Researcher: The target is a YggT family protein from Bacillales, possibly just one domain of it: MGSTILQFGQYIFDVYYWLILIAIFGSWFPQFQSSKVGVWVYKLVEPYLNLFRRFIPPLGAIDFSPIIALFAFRFLRGFALEGLRQSLNMIGA

The starting binder is a nanobody: QVQLQESGGGLVQAGGSLRLSCAASERTLGDFAVGWFRQAPGREREFLAQIRAGSDATYYAESVKDRTTISRDNAKNTVYLEMNNLNADDTGIYFCAAGFGFFGPSPEIFAYWGQGTQVTVSS

Predicted structure:
Amino acid sequence: MGSTILQFGQYIFDVYYWLILIAIFGSWFPQFQSSKVGVWVYKLVEPYLNLFRRFIPPLGAIDFSPIIALFAFRFLRGFALEGLRQSLNMIGA
Amino acid sequence: QVQLQESGGGLVQAGGSLRLSCAASERTLGDFAVGWFRQAPGREREFLAQIRAGSDATYYAESVKDRTTISRDNAKNTVYLEMNNLNADDTGIYFCAAGFGFFGPSPEIFAYWGQGTQVTVSS
Repeated sequence: MGSTILQFGQYIFDVYYWLILIAIFGSWFPQFQSSKVGVWVYKLVEPYLNLFRRFIPPLGAIDFSPIIALFAFRFLRGFALEGLRQSLNMIGA
Repeated sequence: QVQLQESGGGLVQAGGSLRLSCAASERTLGDFAVGWFRQAPGREREFLAQIRAGSDATYYAESVKDRTTISRDNAKNTVYLEMNNLNADDTGIYFCAAGFGFFGPSPEIFAYWGQGTQVTVSS
């Protein structure tokens, strides 16, 4: 039964998606950025966001790369979970 | 957390140049958007320049962009501000700030601030 593994996969991707959202909105709140929770959120999310900053130039003072990274994550989630589902089917799980 | 320390301030002659440093401890400044601000006596804190998190992309205030350069040296974990052609209106306390803000150079969104370094321009 591979559905339990797939459900954990969905859960992990959804948690990270929420972390990205929290980071984006938290960027307006310095108290959050310096809190223990905020520090951990940015430590987890910044490596992913930095990938997009290398290729996406800012528009003046505004950095749109986190927004693009957020939409890209939705597509990455879809492809990754489909690949997991197919792999589980191949091994009879 | 991040502790920021500005250095390089002092007395500078009008028409001269200034190079300020912002060094950080405990965390890499490359992961932050870093900005420079100044506050002249009796005035509100003014944005000068910022450098983007994760890259060397820069943004400058229109009033100073023709004579100001911000740069980052990740090996030294330091951000620099250079200003040329100084005048008396450039006198004030210069602050370095760091944060994860994505949506503009407002001082209210930066989470970490240095103590400031005094710059005085004389004739």

How does it sit?

Modeller: Every structure and binding effect here is computed, not measured. Numbering runs sequentially along each chain, without an antibody scheme. The binder's CDR3 lies against the target's helices, with F100 on Q33, Y42 and E46, F102 on I24, S27 and P66, and F103 on I24, W28 and I62. From CDR2, A57 and Y59 cover the target's loop at P58, G60 and A61, while R52 forms a salt bridge with the target's D63.

Researcher: Is the G101I/G104V/I109T/Y112F variant predicted to be a better binder than the starting design?

Modeller: No, they're on par, so the start remains the running best. The binder's positions 101 and 104 only graze the target, before and after. T109 keeps the hydrogen bond to the target's Q33, which uses the backbone, and F112 rests on the target's S34 as tyrosine did.

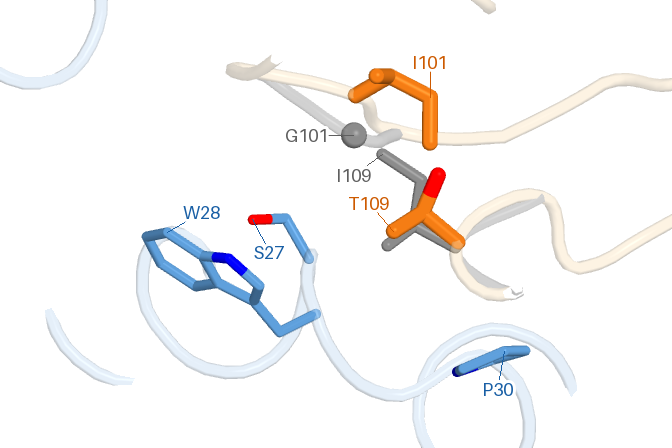
I109T and G101I near the target's S27, W28 and P30, with old side chains in gray, new ones in orange and target residues in blue. These views use one predicted model apiece and draw its polar contacts as dashes; the description keeps to bonds found in a majority of the models.

Researcher: After R52Q, does the binder bind more or less avidly?

Modeller: Less avidly, the model suggests. In CDR2, arginine pairs with the target's D63, lies against P58 and hydrogen-bonds to S65 and the I56 backbone, despite the like-charged R53 nearby. The glutamine variant has no reliable placement. A shorter, neutral, polar side chain probably gives up those contacts without offering a substitute.

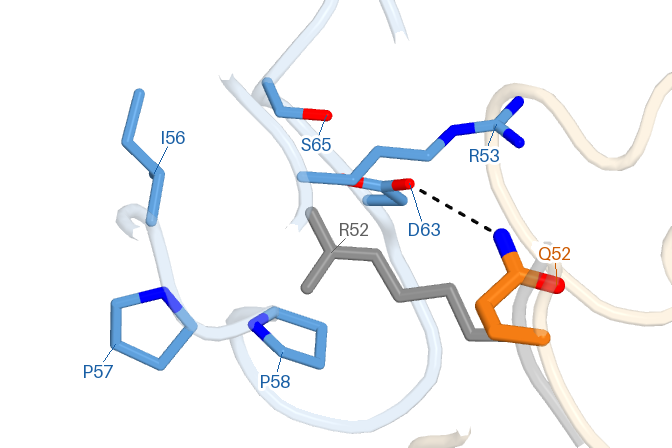
R52Q with the target's R53, P58, D63 and S65.

Researcher: What's the binding verdict on Y59S?

Modeller: Unfavorable: weaker predicted binding. The binder's tyrosine covers the target's G60 and A61, small residues that leave the loop backbone accessible to a flat ring. The model cannot place the serine variant with confidence, and I infer that serine is too small to provide that cover.

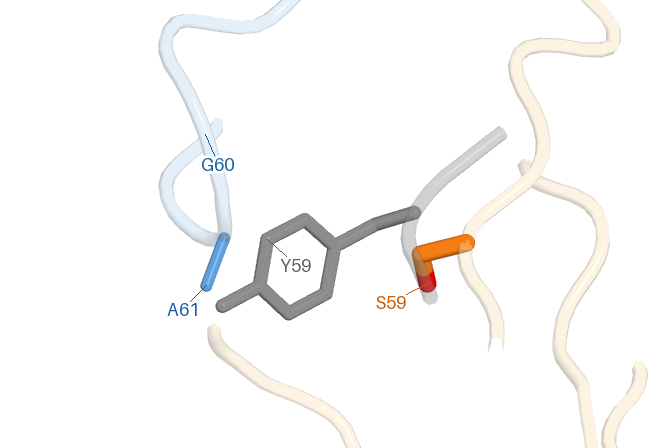
Y59S with the target's G60 and A61.

Researcher: Does G54T compromise recognition of the target?

Modeller: No, predicted recognition is unaffected. This CDR2 glycine only brushes the target's N50 and R53, whereas threonine rests against both and hydrogen-bonds to N50. Extra contacts need not bring a gain, and the substitution is not kept.

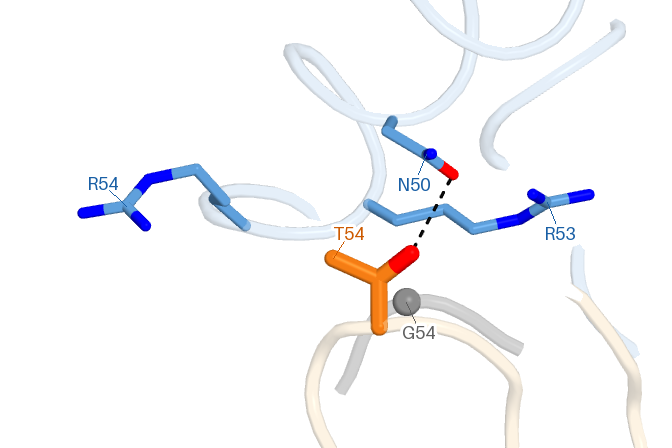
G54T with the target's N50, R53 and R54.

Researcher: Can S55Y/Y59T/F100L/F110Y out-bind the running best?

Modeller: No, it is predicted to fall short, and its position on the target is uncertain. The binder's S55 and F110 were marginal contacts, but Y59 covered the target's loop and F100 lay on its Q33, Y42 and E46. Losing those rings is a plausible cause, though no single substitution can be blamed.

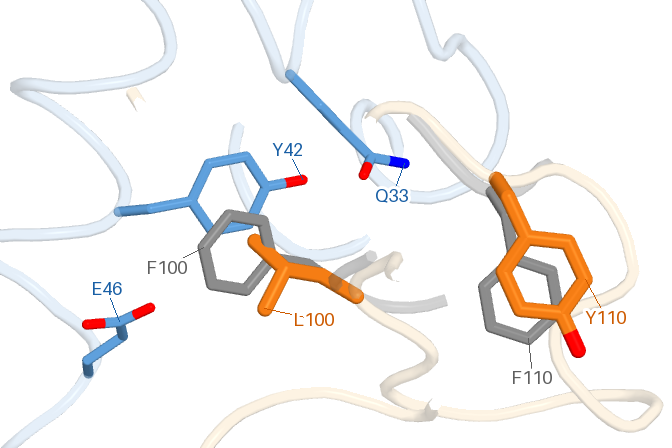
F100L and F110Y, with the target's Q33, Y42 and E46.

Researcher: Does P105Y make a better binder than the running best?

Modeller: No, they're level in the prediction. Tyrosine at this CDR3 position leans on the target's A61 just as proline does. The binder's F102 also picks up the target's L49, and F103 its I67, but with no net benefit, so proline stays.

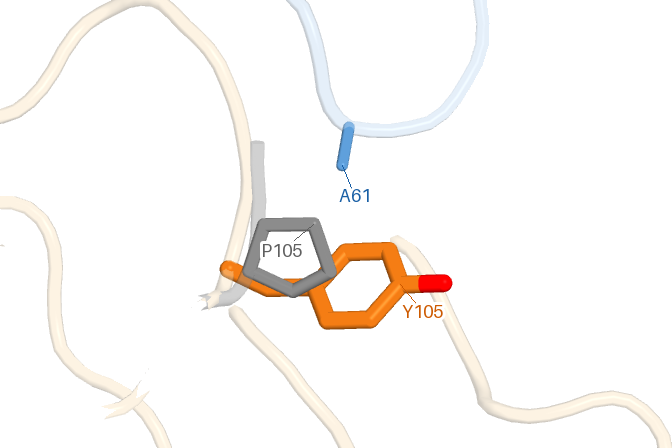
P105Y with the target's A61.

Researcher: Is binding more or less avid with F102Y?

Modeller: More avid, by the prediction, and this becomes the running best. The CDR3 ring keeps the target's I24, S27 and P66, along with the backbone hydrogen bond to D63. It now also meets Y42 and L49, and hydrogen-bonds to E46. The added hydroxyl seems to suit a largely nonpolar site with a carboxylate at its edge. Elsewhere, the binder's S55 replaces A53 against the target's R53, and F103 reaches the target's I67.

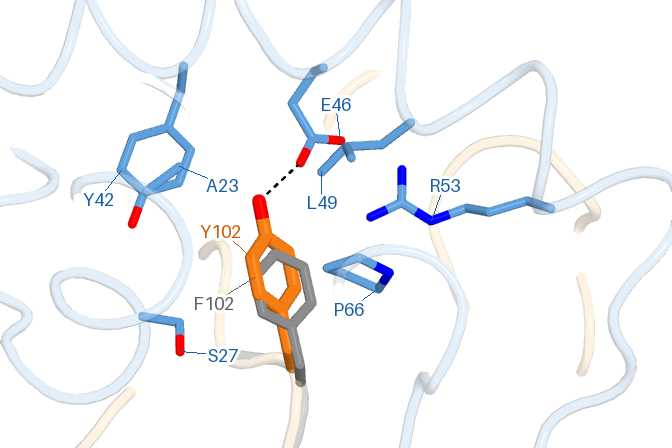
F102Y with the target's S27, Y42, E46, L49 and P66.

Researcher: What's the verdict on R27M/F103R?

Modeller: Strongly unfavorable: much weaker predicted binding, with no dependable placement. The binder's R27, in CDR1, hardly reached the target's V39 and K43, while F103 sat among its I24, W28 and I67. Putting a charge into that hydrophobic patch is the likelier problem, although the substitutions are not separated.

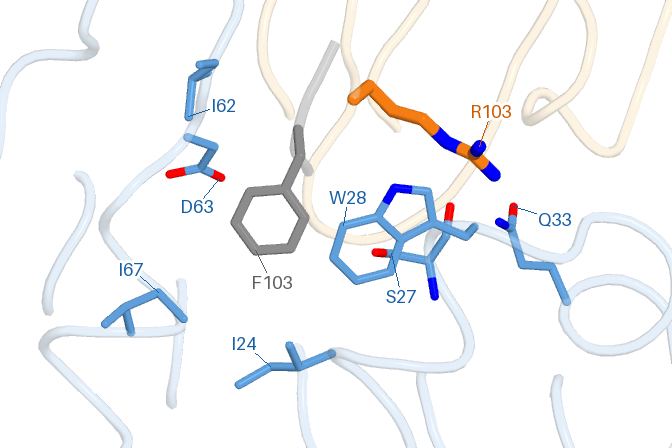
F103R, with the variant laid onto the earlier design's pose, near the target's I24, W28, I62 and I67.

Researcher: Does A33K/R52F compromise recognition?

Modeller: No, predicted recognition improves greatly, and both substitutions carry forward. The binder's position 33, in CDR1, makes no lasting target contact as either residue. At 52, phenylalanine gives up the salt bridge but lies on the target's P58, A61 and D63, and no longer holds a positive charge near its R53. The binder's Q50 gains a hydrogen bond to the target's A61 backbone, and F103 contacts the target's I62. Since glutamine also removed the charge and fared worse, the ring's fit may be what helps, but a contribution from K33 cannot be excluded.

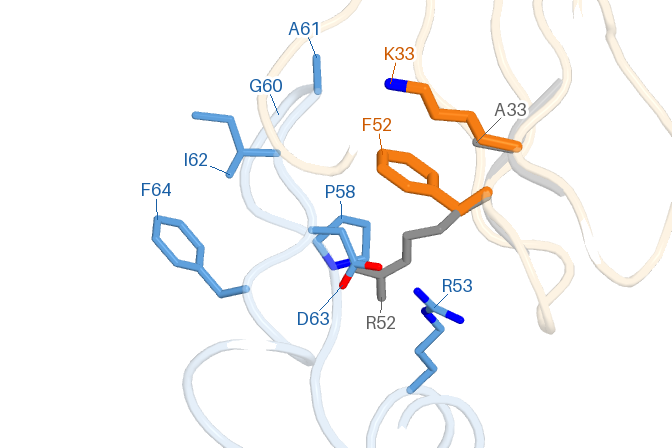
R52F and A33K, with the target's R53, P58, A61 and D63.

Researcher: Can F52W/G104N out-bind the running best?

Modeller: No, it falls far short in the model. Tryptophan keeps phenylalanine's partners, adds the target's I62 and hydrogen-bonds to its G60 backbone. The binder's N104 only skims the target's A61, much as glycine did, and Q50 loses its bond to that residue. The contacts hardly explain so large a drop. The bigger ring or the loss of glycine's flexibility might strain the fit.

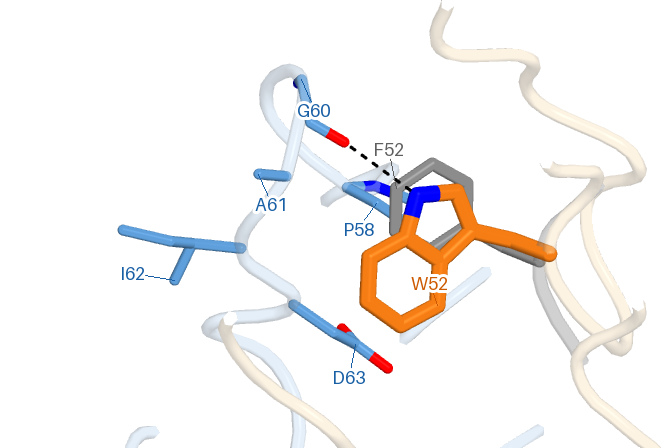
F52W with the target's P58, G60, A61, I62 and D63.

Researcher: Is D31G/Y59I/Y102R/F103N a better binder than the running best?

Modeller: No, it's predicted to be far poorer, and the model settles on no clear arrangement. The binder's D31 was peripheral, but Y59 covered the target's loop, and Y102 and F103 occupied the nonpolar surface around its I24. Replacing those rings together, with charged or polar residues in CDR3, probably removes much of the interface.

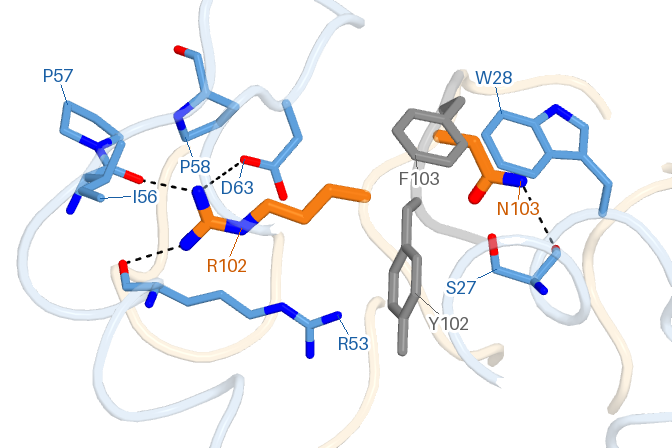
Y102R and F103N with the target's S27, W28, R53 and D63.

Researcher: After A53M/Y59F/F100Q/P105L, is the target bound more or less avidly?

Modeller: Much less avidly, it seems from the model. The binder's F59 and L105 keep their predecessors' contacts, and M53 has no stable partner where alanine had only faint ones. Q100 retains the target's Y42 and the backbone bond to Q33, but no longer lies against Q33 or E46. The binder's I109 loses the target's W28 and Q33, and Q50 its A61 bond, despite new contacts from Q1 and D31. The missing ring at 100 may unsettle CDR3, though the cause is not isolated.

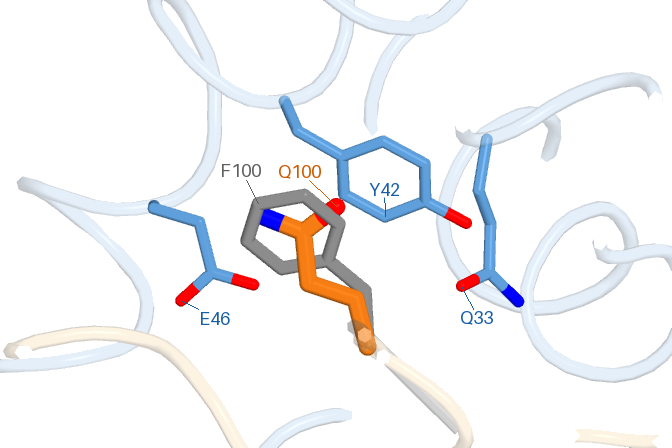
F100Q with the target's Q33, Y42 and E46.

Researcher: And the binding verdict on R27K/P105K/E108G/F110Y?

Modeller: Favorable: stronger predicted binding, making this the running best. The binder's R27 sat near the target's like-charged K43, whereas K27 has no persistent contact. K105 still rests on the target's A61, and the binder's positions 108 and 110 remain at the fringe near the target's P30. The binder's G104 gains a backbone-to-backbone hydrogen bond with A61. Less repulsion or a resettled CDR3 could explain the gain, but the credit belongs to the set.

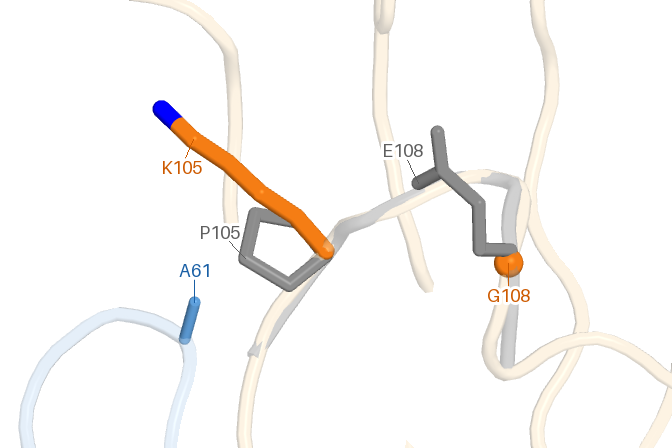
P105K and E108G, with the target's A61.

Researcher: Does S55Y/Y102H compromise recognition?

Modeller: Yes, predicted recognition is badly compromised. The binder's Y55 keeps the target's R53 and adds R54. H102 retains the target's S27, P66 and the D63 backbone bond, but loses I24, Y42 and L49, and hydrogen-bonds to R53 instead of E46. The smaller, more polar ring probably fills the site poorly, though Y55 may contribute.

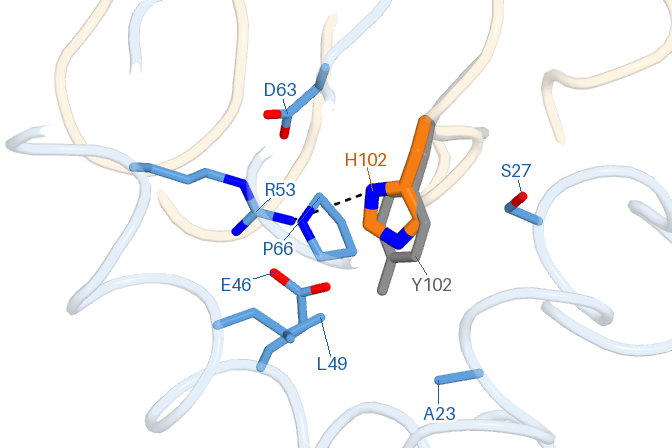
Y102H with the target's S27, E46, L49, R53 and P66.

Researcher: Can F100R/Y102F/F103L/I109S out-bind the running best?

Modeller: No, it is predicted to fall far short. R100 gains a salt bridge with the target's E46, but F102 loses the hydrogen bond there and shifts toward the target's D63 and I67. L103 keeps only the target's W28, and S109 loses both its firm contact with W28 and its bond to Q33. A new ion pair apparently cannot offset these combined CDR3 losses.

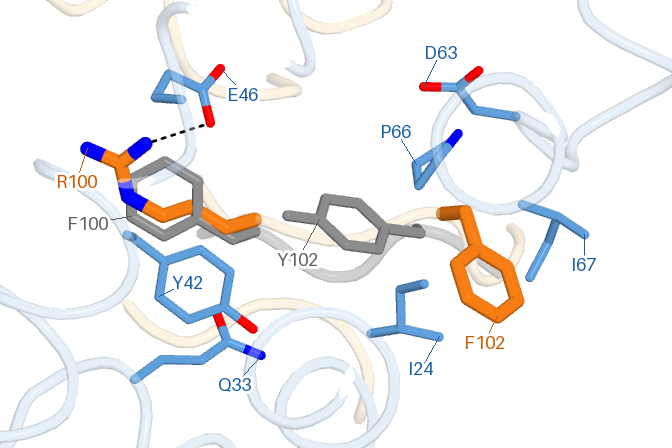
Y102F and F100R with the target's I24, Y42, E46, D63 and I67.

Researcher: Is F52P a better binder than the running best?

Modeller: No, the prediction makes it poorer. Phenylalanine lies across the target's P58, A61 and D63, while proline holds no consistent contact, and the binder's S55 comes away from the target's R53. Proline probably lacks the reach and may also distort CDR2. Because only this residue changes, the result supports a real role for F52 in the model.

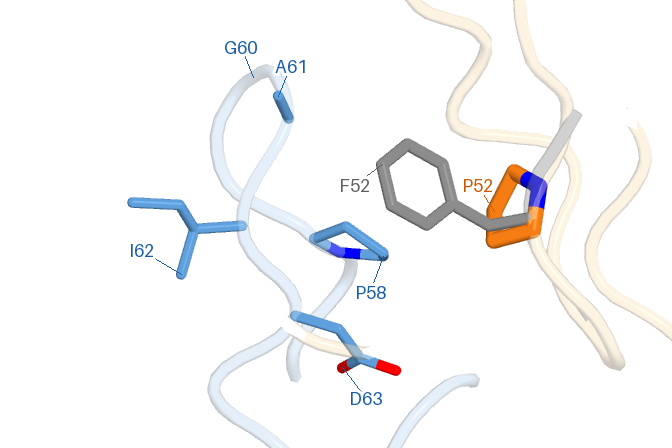
F52P with the target's P58, G60, A61, I62 and D63.

Researcher: Which design is best overall?

Modeller: The one carrying R27K/A33K/R52F/F102Y/P105K/E108G/F110Y. Its interface is confidently modelled, and its predicted binding is far better than the start's. Its sequence is: QVQLQESGGGLVQAGGSLRLSCAASEKTLGDFKVGWFRQAPGREREFLAQIFAGSDATYYAESVKDRTTISRDNAKNTVYLEMNNLNADDTGIYFCAAGFGYFGKSPGIYAYWGQGTQVTVSS

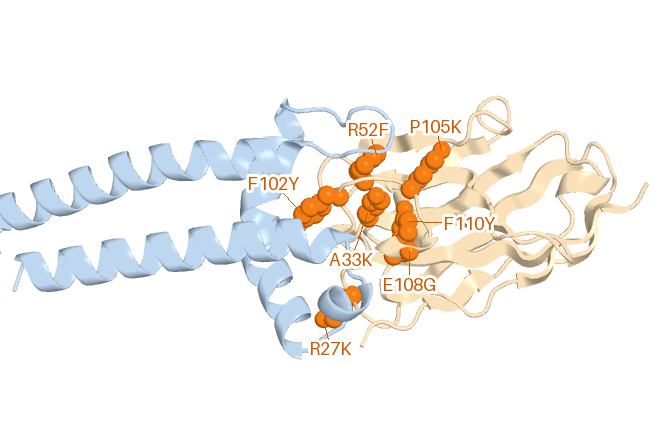
The whole final complex, with the target pale blue, the binder pale orange and the side chains that differ from the start as orange spheres.

Researcher: What does this target want from a binder?

Modeller: The predictions favor aromatic rings of the right size. In CDR3, that means tyrosine at 102, lying among the target's I24, L49 and P66 while hydrogen-bonding to E46, which is the clearest isolated gain. They also favor phenylalanine at 100 against the target's Q33, Y42 and E46, and at 103 against its I24, W28, I62 and I67, though that evidence comes from combined substitutions. In CDR2, they favor F52 and Y59 over the target's P58-to-D63 loop, with the binder's Q50 and G104 bonding to the A61 backbone. The binder's positions 54 and 105 look more tolerant.

The predictions argue against glutamine or proline at 52 and serine at 59. Less certainly, they disfavor tryptophan at 52 together with asparagine at 104, and charged or smaller replacements for the CDR3 rings, even where these bring a new hydrogen bond or salt bridge.